# Reading a nanobody interface, one mutation at a time

The starting design was a nanobody (VHH) set against the head-to-tail stopper protein from Nocardia.

Target sequence: MSVAVTRHRGGGFDDDGNPVPWVDTPLTAKTVAPGANPGNVDRGRNGQRVEKSVYFEPAVDLTGADELTIDNERYVIAVEQWPSPWSSRTATVALCSRGEG

Starting nanobody: QVQLQESGGGLVQPGGSLRLSCAASGFISPASELSWVRQAPGEGREWVSSIPVFFGLTYYADSVKGRFTIARDNVKNTLYLLMDSLKSDDTAVYYCARYDHLSREVSWGQGTQVTVSS

In silico complex, binder last:
Amino acid sequence: MSVAVTRHRGGGFDDDGNPVPWVDTPLTAKTVAPGANPGNVDRGRNGQRVEKSVYFEPAVDLTGADELTIDNERYVIAVEQWPSPWSSRTATVALCSRGEG
Amino acid sequence: QVQLQESGGGLVQPGGSLRLSCAASGFISPASELSWVRQAPGEGREWVSSIPVFFGLTYYADSVKGRFTIARDNVKNTLYLLMDSLKSDDTAVYYCARYDHLSREVSWGQGTQVTVSS
């Protein structure tokens, strides 16, 4: 069952010193794996504990500077791209950690 | 290193069924994708089905949807392909494959022959 997710992109400052506002974009995840699993515990942003792992298929535009909201909780992420080695399928995996911003 | 060994192939009539097994030795990480890939004589390898281990989603080539089922037994560390309603076009050597998305390592089994013939 697909899961609604919001991508937050922005923050920081542009080359002119102006703040870059956060822009929210709706995404749909194929599935969300709850909690940390032992294989992924330390592979969040900056080595933080992974609370959720999100699978987007087909792949989506997502970077480690983005943040996600899932079920009204905001997460920082580490991003992995998972192209299928044998088929044309591609997926994006987000390893979500708490990192209140 | 992951080693893969297929079994369960054989000769079967059209409309018949077979169950292929792929026993894995070694650690299958959550970042792994386990797959069945087949090769008919004189043809390239054709992807059949996959399961990304951590997420557990199942994927099938259009040519086998509704007839084949991929499954994994984590306790036995074994990947299965249940093949129903077999057709002559399914005749091929079936390979089990594992790809780790983090290490980029690939492991292949030796293959098992499936022959669908009247």

Residues are numbered sequentially along each chain, without an antibody numbering scheme. Every structure and effect described here was computed rather than measured.

The nanobody's CDR2 loop laid F54, F55 and L57 across the target's strands, around T31, A33, S53 and Y55. A target loop carrying W86 rested against binder residues S35, V37, W47, A97, V106 and W108. The binder's A31 and H101 touched target W82, and its E33 formed a salt bridge with target R89. This design was the first baseline, the best design so far from which each mutant was made.

## 1. S50K

S50K seemed to hurt predicted binding. The serine, in CDR2, had only grazed target W86 and R89. Lysine made hydrogen bonds to target S84 and S87, but the binder's E33 lost its salt bridge with R89. A positive charge so near that pair may have cost more than the new bonds returned.

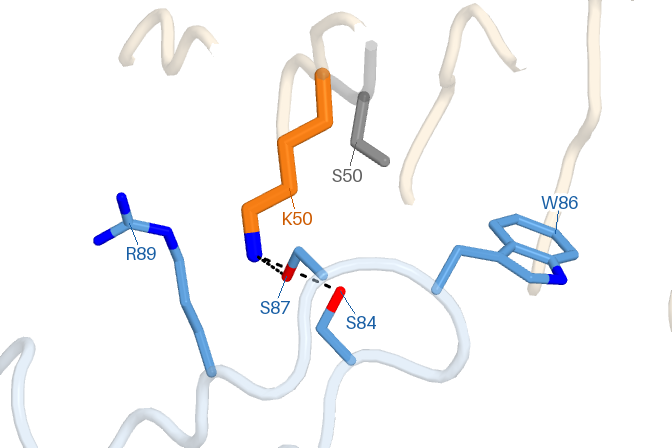
S50K beside target S84, W86, S87 and R89, with the old side chain in gray, the new one in orange and target residues in blue. Dashes in these pictures mark polar contacts in a single prediction; some don't hold up in repeat predictions, and the text doesn't count them.

## 2. A97W

Against the baseline, the A97W mutant lost on predicted affinity. Alanine at the base of CDR3 had sat against target W86. Tryptophan touched both W86 and P85, but the binder's W108 lost its own contact with W86. The larger ring probably crowded a site that already fitted the target loop.

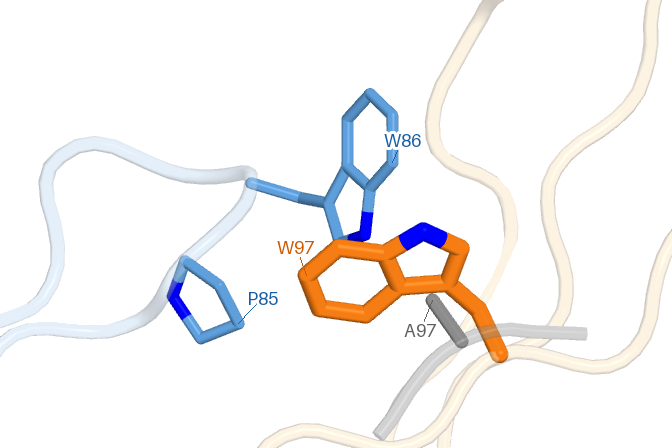
A97W with target P85 and W86.

## 3. F55V

F55V weakened the predicted affinity for the target. The phenylalanine had reached across target T31, A33, S53, V54, Y55, W82 and V93. Valine kept only Y55, and neighboring CDR2 contacts shifted. A short, branched side chain apparently could not cover the surface that the flat ring had.

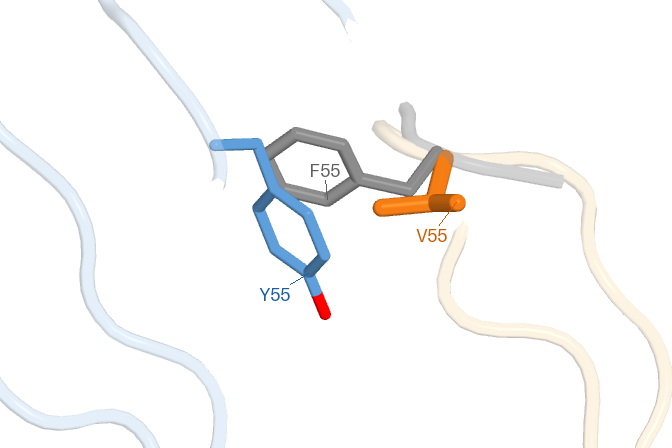
F55V with target Y55, the old binder laid onto the new pose.

## 4. Y59H

When Y59H was modeled, the complex was destabilized. This CDR2 tyrosine had leaned on target E57 and R89, and histidine kept those contacts while adding hydrogen bonds to both. However, the salt bridge from binder E33 to R89 disappeared, which may have outweighed the local gains.

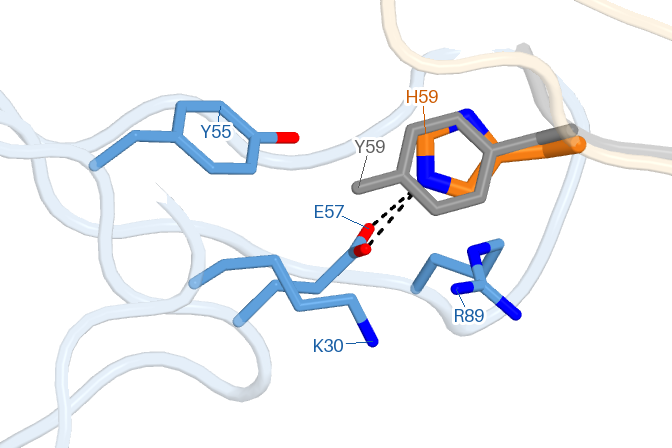
Y59H among target K30, Y55, E57 and R89.

## 5. E33R

E33R seemed to hurt predicted binding badly. The CDR1 glutamate had paired with target R89, whereas the mutant could not be placed reliably on the target at all. Repulsion between the two arginines is a likely cause, though there were no trustworthy new contacts to inspect.

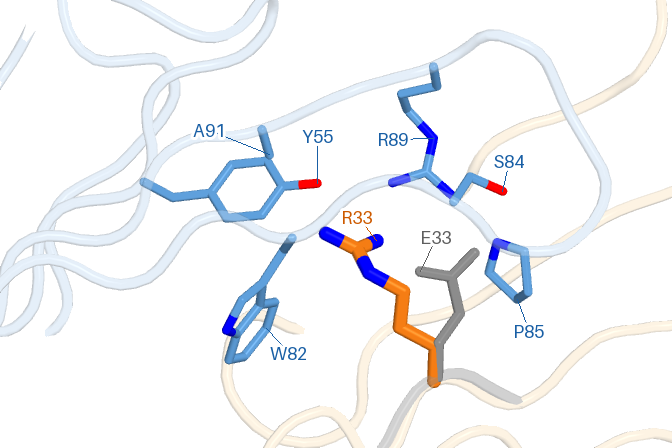
E33R laid onto the earlier design's pose, near target W82, S84 and R89.

## 6. L102R

The L102R mutant beat the baseline on predicted affinity. Leucine in CDR3 had hardly reached target R43 and E80. Arginine lay against both, formed a salt bridge with E80, and hydrogen-bonded to target N40 and the backbone of G39. A long, charged side chain appeared to suit this polar patch despite the like charge of R43 nearby. L102R was carried forward into the baseline.

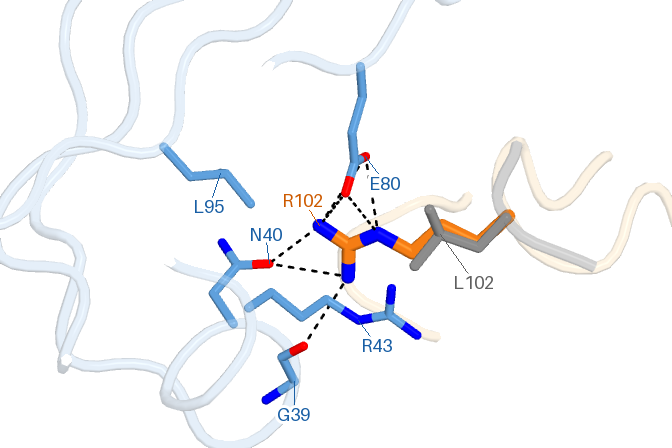
L102R with target G39, N40, R43 and E80.

## 7. E33N

E33N sharply weakened predicted affinity. Asparagine, shorter and neutral, gave up the salt bridge with target R89 and merely brushed target W86. Since no positive charge was introduced this time, the result suggested that losing the glutamate was costly in itself.

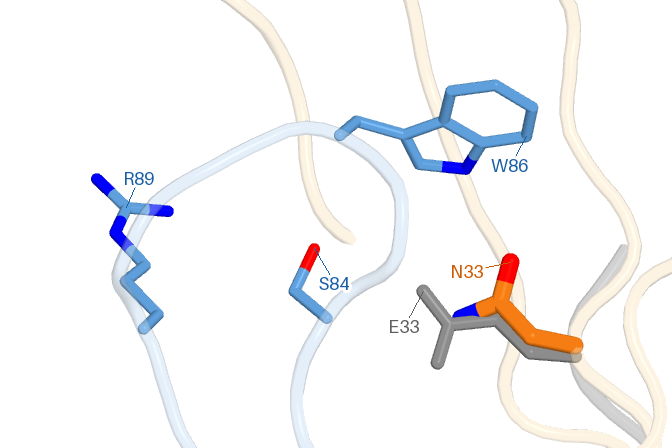
E33N with target S84, W86 and R89.

## 8. Y59D

Modeling Y59D gave a less stable complex. Where tyrosine had rested against target E57 and R89, aspartate made its own salt bridge with R89 and put a negative charge beside E57. Binder E33 lost its bridge, so the aspartate may have competed for the same arginine while adding repulsion.

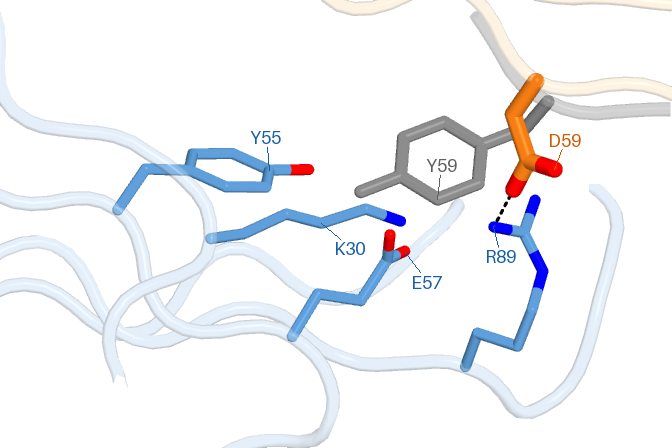
Y59D among target K30, Y55, E57 and R89.

## 9. F55L

In the prediction, F55L seemed to hurt binding. Leucine left the phenylalanine's broad patch and touched target K30 and E57 instead, while binder F54 came away from target A33 and S53. Taken with the valine mutant, this suggested that the site needed the ring's size and shape as well as its hydrophobicity.

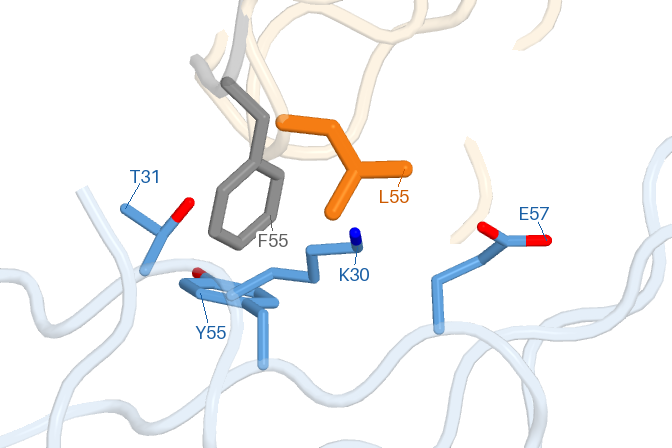
F55L with target K30, T31, Y55 and E57, the old binder laid onto the new pose.

## 10. R102E

The R102E mutant fell behind the baseline on predicted affinity. Glutamate kept a hydrogen bond to target N40, but lost the one to G39 and replaced the salt bridge to target E80 with a meeting of like charges. Although target R43 was also nearby, E80 seemed to set the charge preference here.

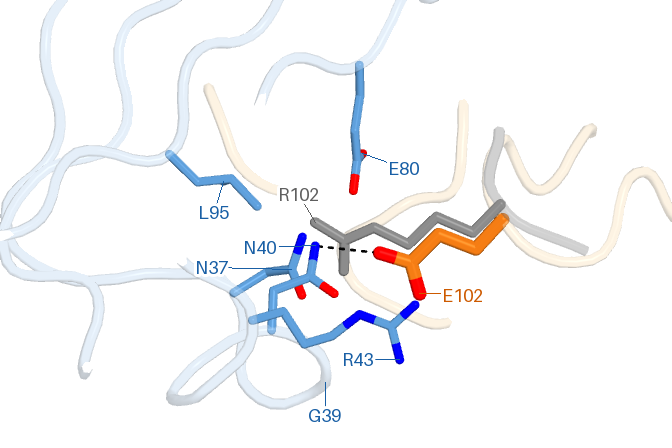
R102E with target G39, N40, R43 and E80.

## 11. P52L

P52L improved the predicted affinity for the target. Proline in CDR2 had only skimmed target Y55, whereas leucine settled against it. The binder's Y59 also gained hydrogen bonds to target Y55 and E57. The benefit could have come from the added packing, from freeing the backbone of proline's constraint, or both. P52L joined L102R in the baseline.

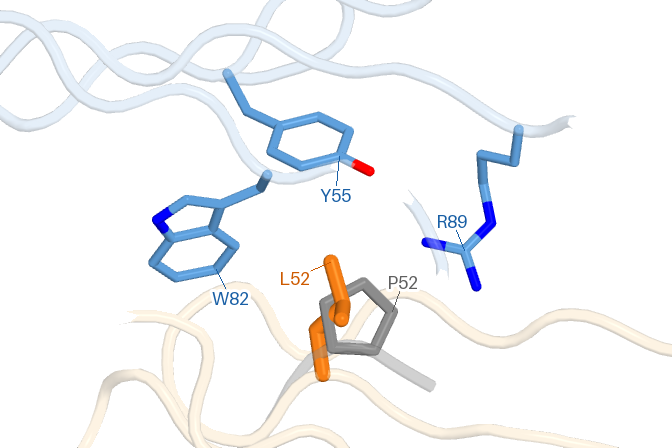
P52L with target Y55, W82 and R89.

## 12. V106L

When V106L was modeled, the complex was about as stable as before. In this baseline the CDR3 valine no longer touched the target consistently. Leucine reached target W86, but more contact with an already well-surrounded ring appeared to add little, and valine stayed.

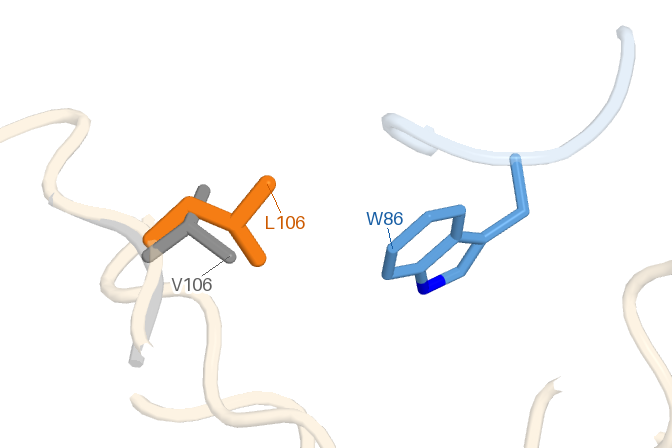
V106L with target W86.

## 13. Y99F

Y99F seemed not to matter for predicted binding. Both rings at this CDR3 position lay against target P85, suggesting that the tyrosine's hydroxyl contributed little. The baseline kept its tyrosine.

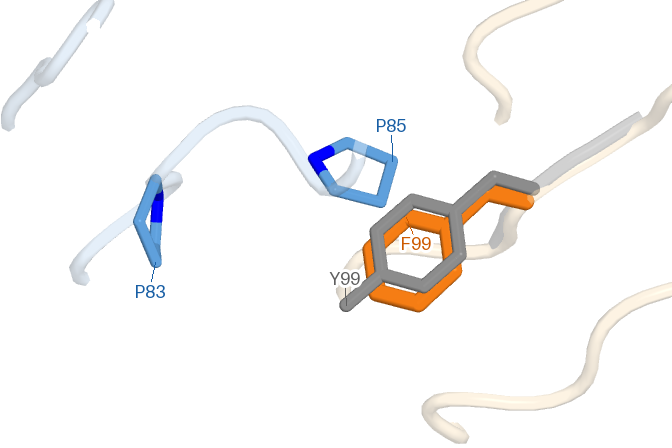
Y99F with target P83 and P85.

## 14. E33R

Against the baseline now carrying P52L/L102R, the E33R mutant lost heavily on predicted affinity. Replacing the partner of target R89 again left the nanobody without a dependable placement. The gains elsewhere evidently could not make up for this charge reversal.

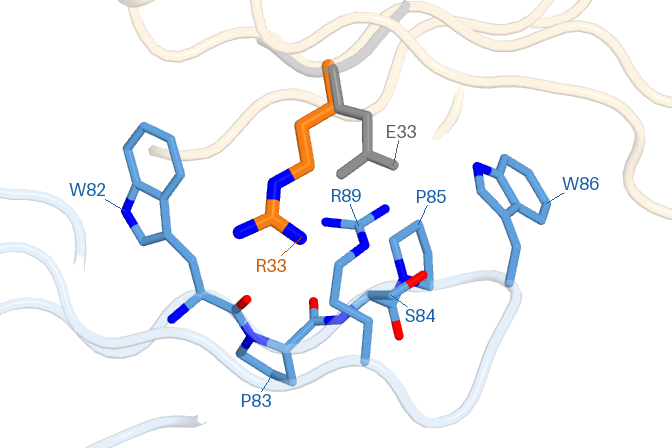
E33R laid onto the earlier design's pose, near target S84, P85, W86 and R89.

## 15. R102K

R102K left predicted affinity about where it was. Lysine preserved the packing and salt bridge with target E80 but dropped the hydrogen bond to target N40. That pointed to the positive charge as the useful feature shared by both side chains. Arginine remained in the baseline.

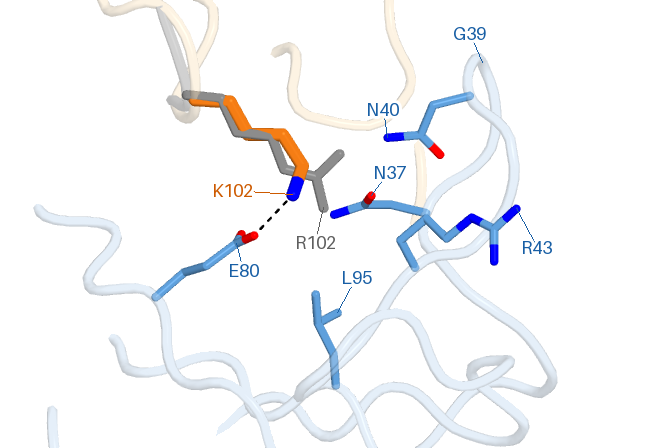
R102K with target N40, R43 and E80.

## 16. P30N

With P30N, the stability of the modeled complex was essentially unaffected. The CDR1 proline had touched target N37, while asparagine touched target N40, as did binder F27. This looked like an even trade along one target loop, and the mutation was not kept.

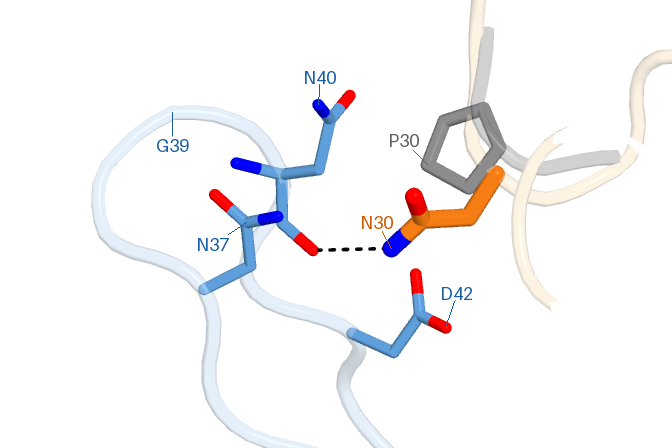
P30N with target N37, G39, N40 and D42.

## 17. L52T

L52T seemed to make little difference to predicted binding. Threonine gave up leucine's contact with target Y55 and found no lasting replacement, so the contacts did not explain the tie. Perhaps the earlier gain at this position owed more to removing proline than to packing. Leucine stayed.

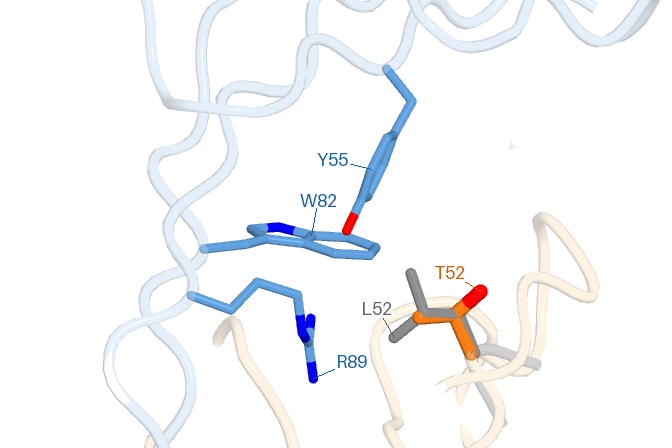
L52T with target Y55, W82 and R89.

## 18. L52D

The L52D mutant lost to the baseline on predicted affinity. Aspartate also let go of target Y55, and only grazed target W82. Because threonine had lost the same packing without penalty, the likelier problem was the cost of holding a negative charge beside these aromatic residues.

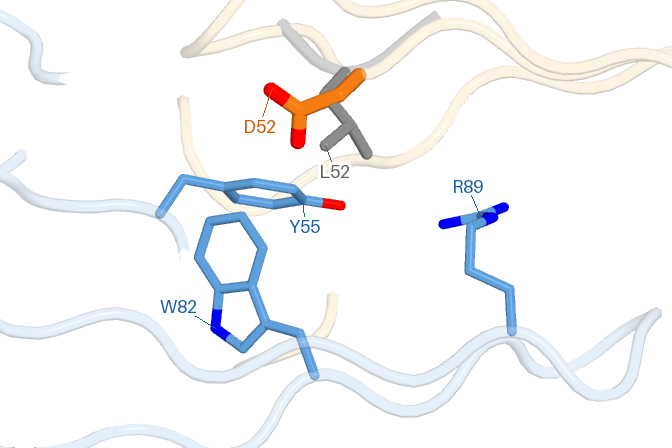
L52D with target Y55, W82 and R89.

## 19. A31W

A31W left the predicted affinity roughly unchanged. Tryptophan in CDR1 kept alanine's contact with target W82 and extended to target D42. Meanwhile binder F55 lost touch with target V54, and binder L57 with target T31. The gains and losses may have canceled, and alanine was retained.

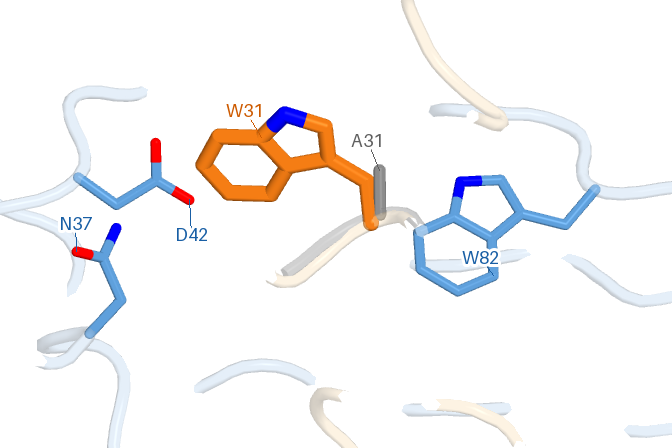
A31W with target N37, D42 and W82.

## The resulting design

The best design in the series was P52L/L102R. It ranked far above the start in predicted binding, and its interface was modeled with confidence.

Final sequence: QVQLQESGGGLVQPGGSLRLSCAASGFISPASELSWVRQAPGEGREWVSSILVFFGLTYYADSVKGRFTIARDNVKNTLYLLMDSLKSDDTAVYYCARYDHRSREVSWGQGTQVTVSS

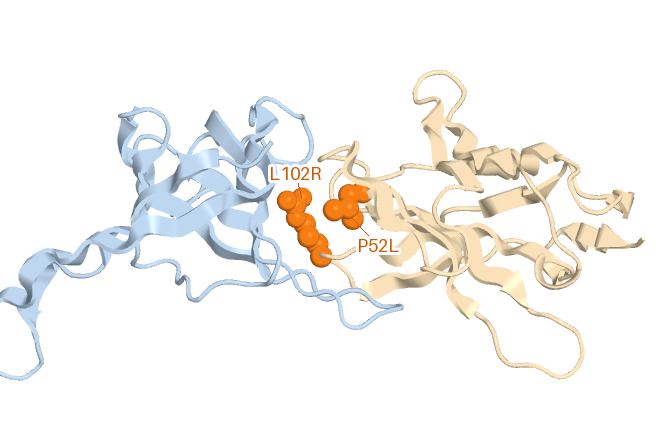
The whole final complex, with the target in pale blue, the binder in pale orange and the side chains that differ from the start as orange spheres.

## What this target wants

The predictions most strongly favored glutamate at binder position 33, paired with target R89. They also favored leaving that pair undisturbed: lysine at binder position 50 and histidine or aspartate at 59 each made new polar contacts, yet each lost the bridge and ranked lower.

On the target's strands, the models preferred phenylalanine at binder position 55 to smaller aliphatic residues. At binder position 52, they favored leucine or threonine over proline or aspartate. At binder position 102, they favored a long, positive side chain, arginine or lysine, able to reach target E80, and glutamate there was a step back.

Around target W86, the predictions preferred a small alanine to tryptophan at binder position 97, probably because it left room for the target's own ring. Binder positions 30, 31, 99 and 106 each tolerated the one substitution tried, without benefit. Overall, the models favored additions that preserved the E33 salt bridge and the binder's existing aromatic packing, and extra contacts alone were a poor guide to the outcome.